# Fitting a nanobody to Candida auris uL30m

A tryptophan sits on a strand near the start of the large ribosomal subunit protein uL30m from Candida auris, offering a broad aromatic face to a binder. Here we follow a nanobody designed against the surrounding patch of strands, loops and helices.

Target sequence: MSQNWFYRITQLRSTIGMPPVTRKNIAALGLKRRNQTVYQRVSAATAHRLRLVKELVRIDLLKENEIEEAKKQDKQKWPKGFAQVGKL

Starting nanobody: QVQLQESGGGLVQPGGSLRLSCAASGLTPSYVYAGWFRQAPGKEREFVAMIKLKDGSADYADSVKGRFTISRDNGKNTVYLQMDSLKPEDTAVYYCAAFEGVSYSSTSRNFLASWGQGTQVTVSS

This is the structural model for those sequences.
Amino acid sequence: MSQNWFYRITQLRSTIGMPPVTRKNIAALGLKRRNQTVYQRVSAATAHRLRLVKELVRIDLLKENEIEEAKKQDKQKWPKGFAQVGKL
Amino acid sequence: QVQLQESGGGLVQPGGSLRLSCAASGLTPSYVYAGWFRQAPGKEREFVAMIKLKDGSADYADSVKGRFTISRDNGKNTVYLQMDSLKPEDTAVYYCAAFEGVSYSSTSRNFLASWGQGTQVTVSS
């Protein structure tokens, strides 16, 4: 199945000083540090966790076939295979 | 706050058809997508169909393309899933979902989901 939908979740703020329940929910999403991005399948359980930590994260929606390109963009400011504009 | 109520599920023979409805109340312009997901016993909830509310463009899981059609009723805030050529593999609880784009700051934008309670579809001979 290549057509599922995913949350792209980026931690915007540190969990230092946050209540233990908040730290547990951030960790359960697979987030360990500020500016880390993870991908989680859209589900009711994940939506529940996201609601609890919504002010600490950015949540984007992607189709499954968009994940590999998004991961490349997360690692690079400019895509590596970008064509040379002035050659024509 | 959006409220989603599914209907139209039931028992049907293989090759048969059903039409699911999702009545949405409280569907503000901040909602971007609405769609259908399904969950069979012992399996993860999986995507079935999604419609972009602004322009009506649709996406489908590969397993249902050509057999299922998502649509919406202009002005009634209702999303439909027409299911044709049903197979035993389509047996599941079908959930309606709506996705709202919410901004908490200039740098924090979140898509948050609301879910219906589900309607059972059973395809059995």

Residues are numbered sequentially along each chain, not by an antibody scheme. All structures and outcomes are computed, not measured, so they may be mistaken.

That tryptophan is the target's W5, and the nanobody starts with Y33, F47 and M50 against it. Its third binding loop, CDR3, runs along target I59 to L61. A script makes each candidate by changing the best design so far, called the reference. Changes are always in the nanobody.

## Candidate 1: F99L

F99, in CDR3, rests against target V42 and L61. With leucine there, the modelled interface deteriorates sharply. The candidate has no reliable predicted placement, which suggests that leucine cannot fill this hydrophobic patch as the larger ring does.

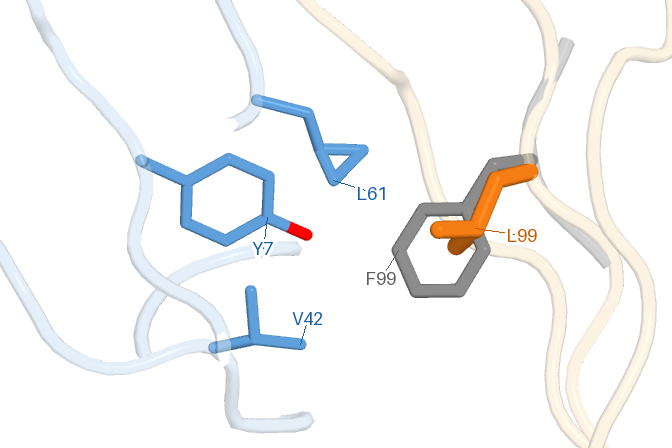
F99L overlaid on the reference pose, with the old side chain gray, the new one orange, and target Y7, V42 and L61 blue. Throughout, dashed lines are the polar contacts of just the one model drawn; only those that persist from model to model count as bonds in the text.

## Candidate 2: A34M, Y104T, S108P, F111Y

A34, in CDR1, has no steady target contact. In CDR3, Y104 lies against target K54, and S108 grazes target L12, K54 and V57. F111 forms a backbone-to-backbone hydrogen bond with target I59 and covers D60 and L61.

The candidate is inferior by the score. Its position on the target is uncertain, and no single change can be blamed.

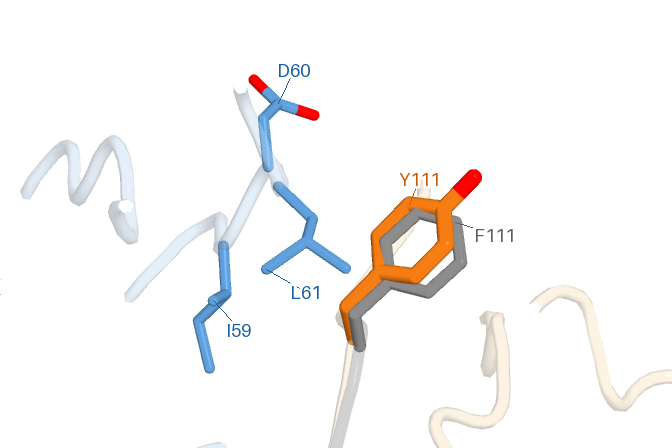
F111Y beside target I59, D60 and L61.

## Candidate 3: G101P, V102T, S108P, F111W

G101 and V102 have no lasting partners on the target, while S108 brushes it and F111 lies along its strand. The modelled interface deteriorates, leaving no dependable pose. The prolines may restrict CDR3 unfavorably, though neither is tested alone.

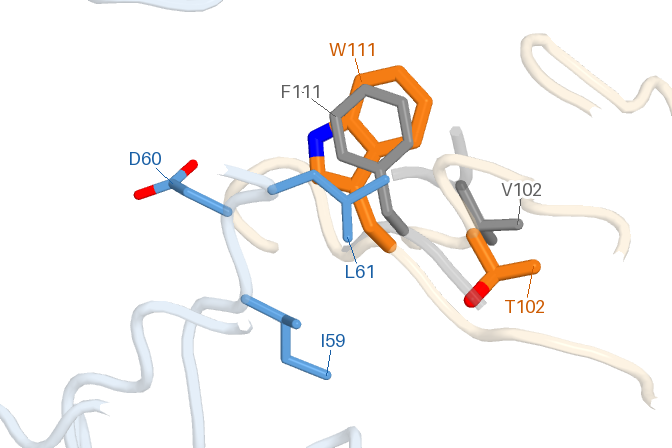
F111W and V102T, with target I59, D60 and L61.

## Candidate 4: N110L

N110, in CDR3, hydrogen bonds to the backbone of target K54 and I59. Leucine proves inferior by the score, and its contacts cannot be read with confidence. It is close to asparagine in size, but its side chain cannot form hydrogen bonds, which probably explains the loss.

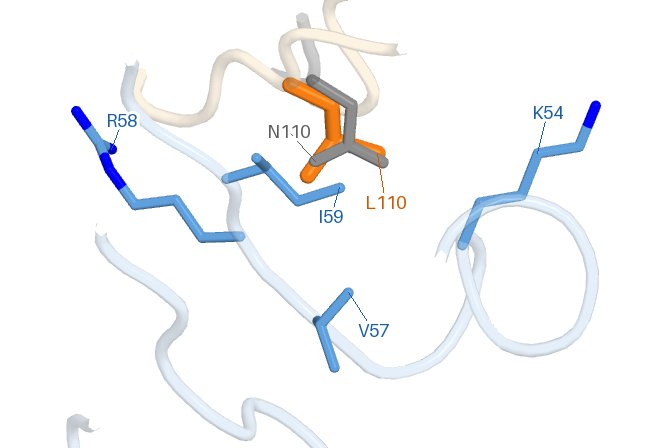
N110L among target K54, V57, R58 and I59.

## Candidate 5: P29S, Y104G, T107G, F111W

P29, in CDR1, makes no regular contact. Y104 meets target K54, T107 skims target L12, and F111 lies on the strand. The modelled interface deteriorates greatly, with no trustworthy placement. Removing the tyrosine ring while adding flexibility may unsettle CDR3, but the effects cannot be separated.

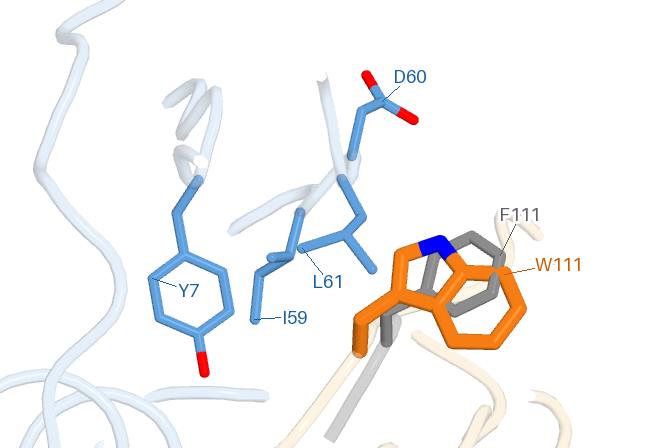
F111W with target Y7, I59, D60 and L61.

## Candidate 6: Y104L

This time Y104, the CDR3 ring against target K54, changes alone. The result is far superior by the score and becomes the reference.

L104 now leans on target R58, and the nanobody's L112 gains contact with target L50. Lysine and arginine have hydrocarbon stems that can pack against nonpolar groups. Leucine may fit among them better than tyrosine and let the loop settle.

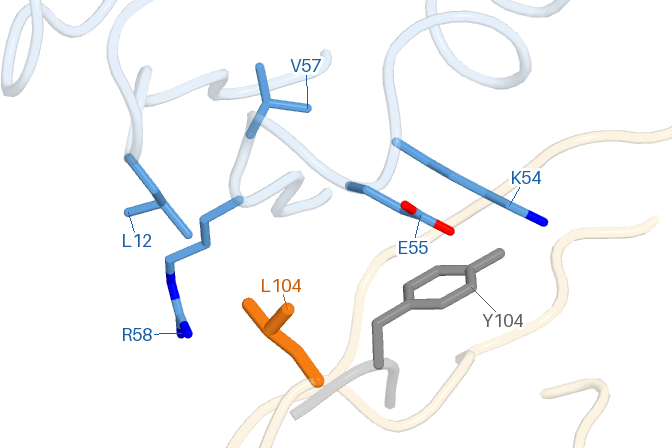
Y104L near target L12, K54, E55, V57 and R58.

## Candidate 7: M50W, F99M, F111E, L112N

M50, in CDR2, touches target W5. F99 and F111 share target L61, and L112 lies against target L50, R51 and K54 on a helix.

The modelled interface deteriorates severely, and no credible pose emerges. Losing both phenylalanine rings and putting polar groups at packing positions likely removes much of the hydrophobic fit.

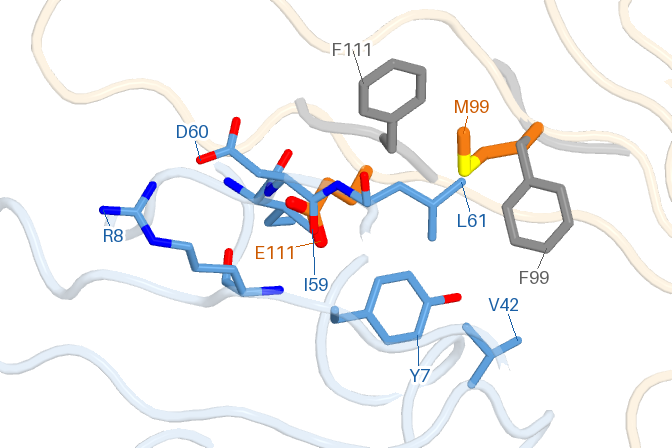
F99M and F111E overlaid on the reference pose, near target Y7, V42, I59, D60 and L61.

## Candidate 8: G101L, S105G, T107G, F111W

Of these CDR3 residues, only F111 consistently touches the target, at I59, D60 and L61. The modelled interface improves, and all four changes carry forward.

W111 keeps the backbone bond and also packs against target I59, while the other new residues make no steady contact. L104 shifts from target R58 to K54 and the nanobody's Q1 reaches target R51, but N110 and L112 lose their packing on target R58 and L50, respectively. The larger ring plausibly helps, although candidates 3 and 5 show that it guarantees nothing.

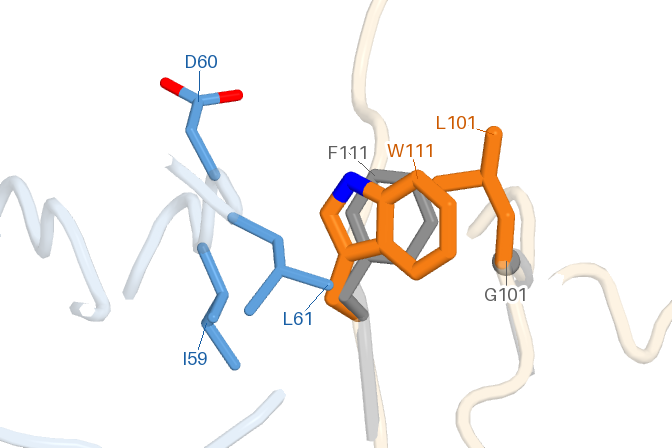
F111W and G101L, with target I59, D60 and L61.

## Candidate 9: S108G, R109Q, N110S, L112Y

S108 lightly touches target L12 and R58, and R109 holds a like charge near that arginine. N110 bonds to the target backbone at K54, V57 and I59, while L112 rests on target R51 and K54.

By the score, this candidate is far inferior, and its pose is unresolved. Serine may be too short to reproduce asparagine's bonds, outweighing any relief of charge repulsion.

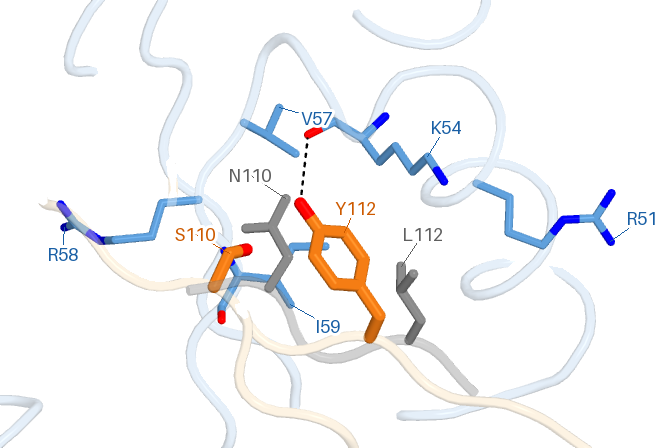
N110S and L112Y near target R51, K54, V57, R58 and I59.

## Candidate 10: M50Y, D59W, S108Y, S114Q

In CDR2, M50 meets target W5 and D59 forms a salt bridge with target K63. In CDR3, S108 grazes target L12 and R58, and S114 hydrogen bonds to target R51.

The modelled interface deteriorates markedly, without a reliable placement. Every replacement is larger and the acid is gone, so crowding and a lost salt bridge are both plausible causes.

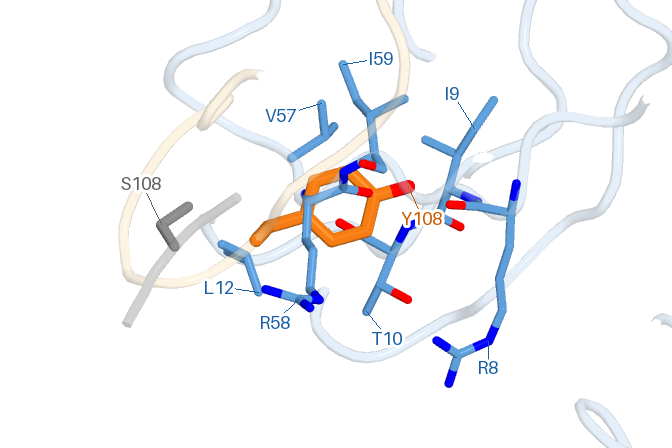
S108Y overlaid on the reference pose, near target T10, L12, V57 and R58.

## Candidate 11: Y33K, D59Y, F99I, A113L

Y33, in CDR1, spans target W5 and L61, and F99 spans target V42 and L61. D59 pairs with target K63, and A113 has a backbone hydrogen bond to target R51.

The combination is far inferior by the score and cannot be confidently placed. Stripping two aromatic rings from around target L61 is one likely contributor.

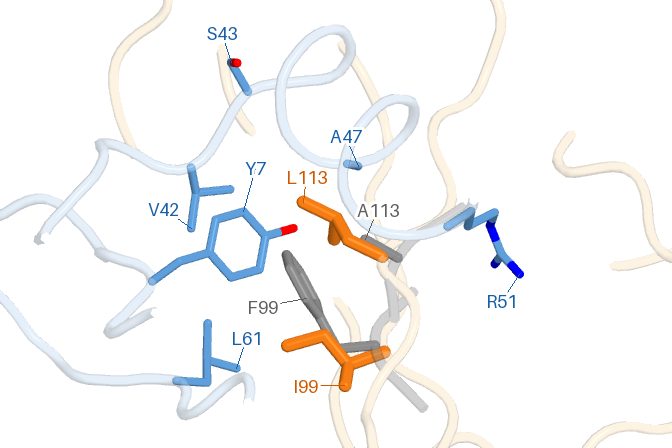
A113L and F99I overlaid on the reference pose, near target V42, A47, R51 and L61.

## Candidate 12: D59E, L104W, G107D, W111H

D59 pairs with target K63, L104 touches target K54, G107 has no steady partner, and W111 covers target I59 to L61. Here the modelled interface deteriorates steeply, and the new contacts are uncertain. Histidine offers less nonpolar surface than tryptophan, and a bulky ring at 104 may undo the gain from leucine.

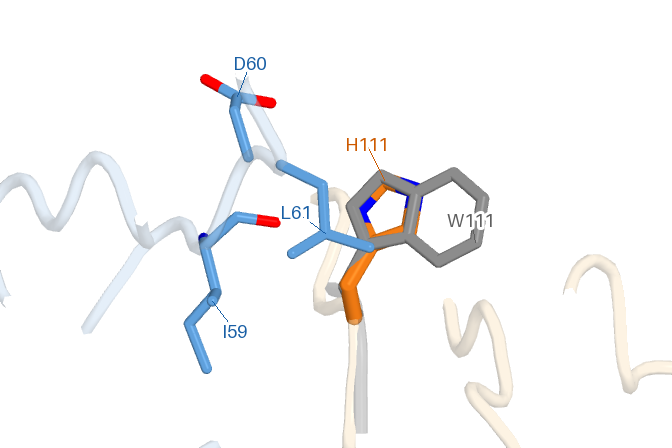
W111H beside target I59, D60 and L61.

## Candidate 13: S108L, R109E, W111L, L112E

S108 and R109 sit near target R58, W111 lies on the strand, and L112 meets target R51 and K54. The score marks this candidate as far inferior, with no convincing pose. Acids near basic target residues could be attractive, but any benefit seems outweighed, perhaps by lost packing at 111 and 112.

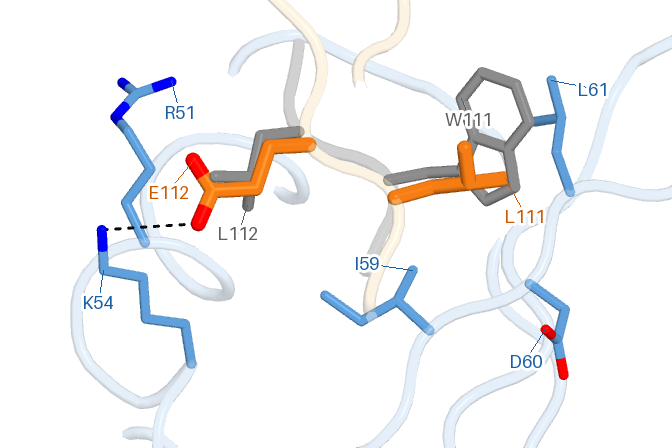
W111L and L112E with target R51, K54, I59, D60 and L61.

## Candidate 14: D59Y, L104I, R109H, S114V

D59 and S114 make polar links to target K63 and R51. L104 rests on target K54, and R109 lies near target R58.

The modelled interface deteriorates heavily, leaving the placement in doubt. Tyrosine cannot keep the salt bridge and valine lacks serine's hydroxyl, so either loss might contribute.

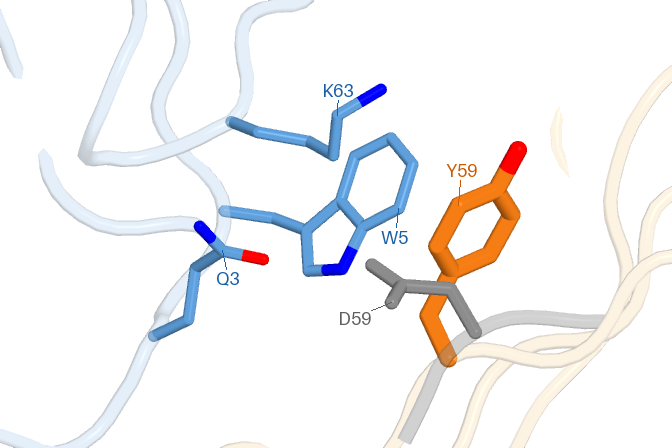
D59Y near target Q3, W5 and K63.

## Candidate 15: Y33W, M50S, F99I, N110W

Y33 and M50 flank target W5, F99 meets target V42 and L61, and N110 bonds to the target backbone. This set is inferior by a wide margin in the score, and no firm pose results. That agrees with the single changes at 99 and 110, though it reveals little about 33 or 50.

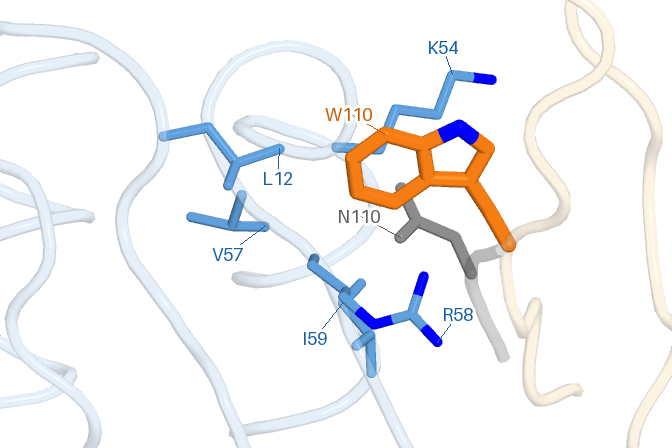
N110W overlaid on the reference pose, among target L12, K54, V57, R58 and I59.

## Candidate 16: K54R, V102I, S103R, S108I

The nanobody's own K54, in CDR2, has no steady target contact, and neither do V102 and S103 in CDR3. S108 only skims target L12 and R58.

The modelled interface improves, and this becomes the reference. I108 packs against target L12, I102 brushes target K54, and N110 regains target R58. Neither new arginine finds a lasting partner. Hydrophobic contact with target L12 is the most visible explanation, but S108I is not tested alone.

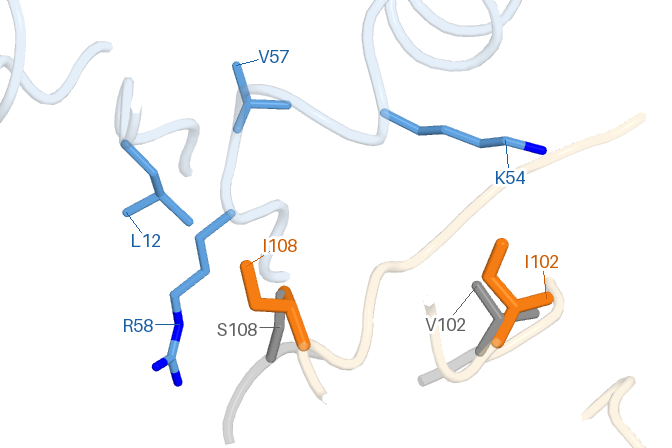
S108I and V102I with target L12, K54, V57 and R58.

## Candidate 17: I102L, I108N, R109S, N110L

I102 and R109 lightly touch target K54 and I59, respectively. I108 rests on target L12, and N110 bonds to the backbone of target K54, V57 and I59.

The candidate is far inferior by the score. N108 still meets target L12 and S109 gains a backbone bond with target I59, but L110 merely packs against target K54 and I59. L102, L104 and L112 all lose touch with target K54, and L104 with target E55 too. As in candidate 4, the missing asparagine bonds are a likely cause.

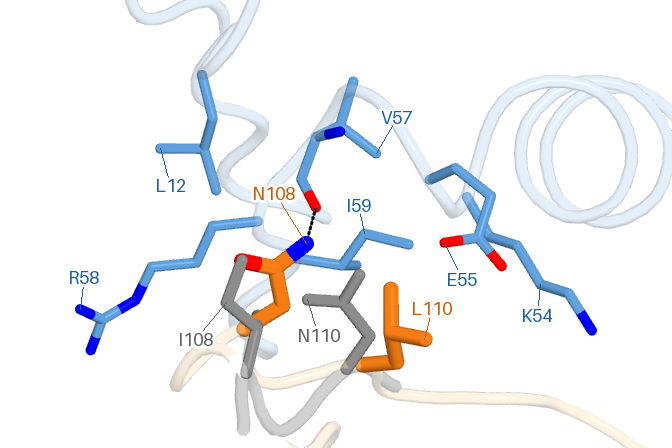
N110L and I108N near target L12, K54, E55, V57, R58 and I59.

## Candidate 18: L104T, G105S, G107Y, W111Y

L104 lies against target K54 and E55, the glycines have no regular partners, and W111 covers the strand. The modelled interface deteriorates.

Y111 preserves the strand contacts, S105 grazes target R13, Y107 makes no steady contact, and F99 gains target Y7. T104 keeps target K54 but loses E55. Reduced packing there may matter, as may the loss of flexible glycines.

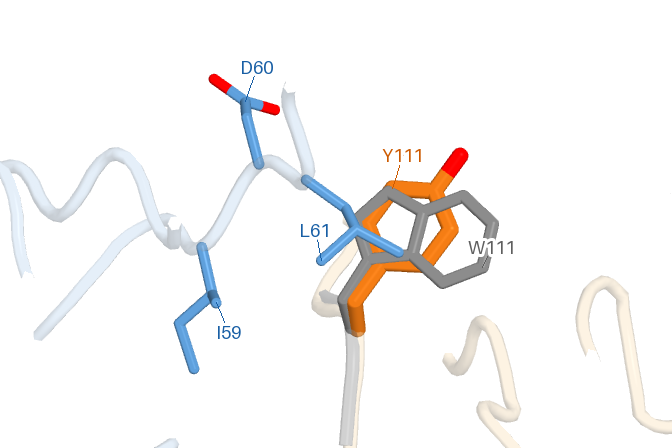
W111Y beside target I59, D60 and L61.

## Candidate 19: T28S, I102T, L104R, W111Y

T28, in CDR1, has no steady contact, and I102 brushes target K54. L104 meets target K54 and E55, while W111 lies along the strand.

The score is essentially level, so the reference stays. R104 keeps leucine's contacts and adds a salt bridge to target E55, Y111 holds the strand, and S28 and T102 have no lasting partners. Elsewhere, R109 gains a backbone bond with target I59, L112 trades target K54 for L50, and N110 loses target R58. Gains and losses may simply cancel.

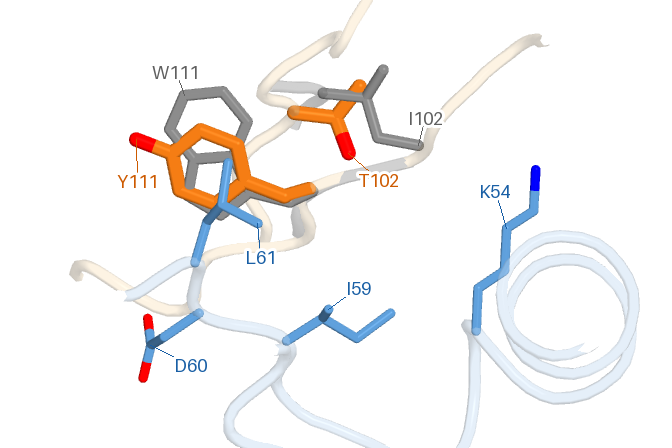
W111Y and I102T with target K54, I59, D60 and L61.

## The final design

Candidate 16 is the best overall, far superior to the start by the score and with a confidently predicted interface. It carries K54R, G101L, V102I, S103R, Y104L, S105G, T107G, S108I and F111W.

Final nanobody: QVQLQESGGGLVQPGGSLRLSCAASGLTPSYVYAGWFRQAPGKEREFVAMIKLRDGSADYADSVKGRFTISRDNGKNTVYLQMDSLKPEDTAVYYCAAFELIRLGSGIRNWLASWGQGTQVTVSS

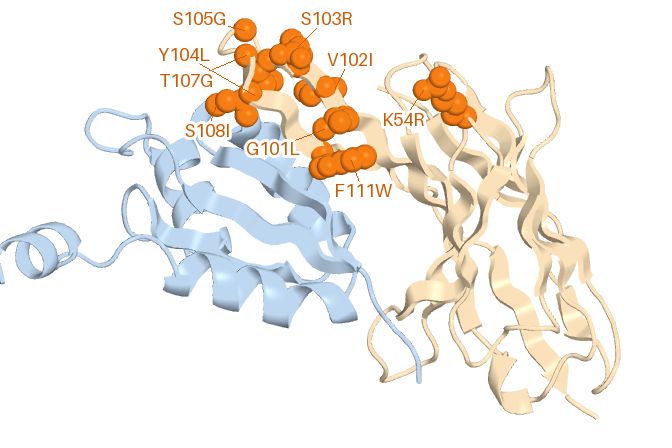
The final complex, with the target pale blue, the nanobody pale orange, and side chains that differ from the start as orange spheres.

## What this target wants

The predictions favor a CDR3 that hydrogen bonds to the target's backbone and covers the nearby hydrophobic surface. Single changes give the clearest evidence: phenylalanine at 99 against target V42 and L61, asparagine at 110 for the backbone of target K54, V57 and I59, and leucine over tyrosine at 104. Arginine at 104 also appears tolerable.

Grouped changes more tentatively favor a large aromatic residue at 111 along target I59 to L61, isoleucine at 108 against target L12, and leucine at 112 beside target R51 and K54. The best models also keep Y33 and M50 on target W5, D59 paired with target K63, and A113 and S114 bonded to target R51.

The framework contributes contacts that no candidate tests: F47 on target W5, F37 and W115 on target V42, and E44 paired with target R41.

The predictions argue against leucine at 99 or 110, and against combinations that strip aromatic rings, remove the acid at 59 or put polar residues at 112. They favor keeping these anchors while adjusting the CDR3 stretch from 101 to 108.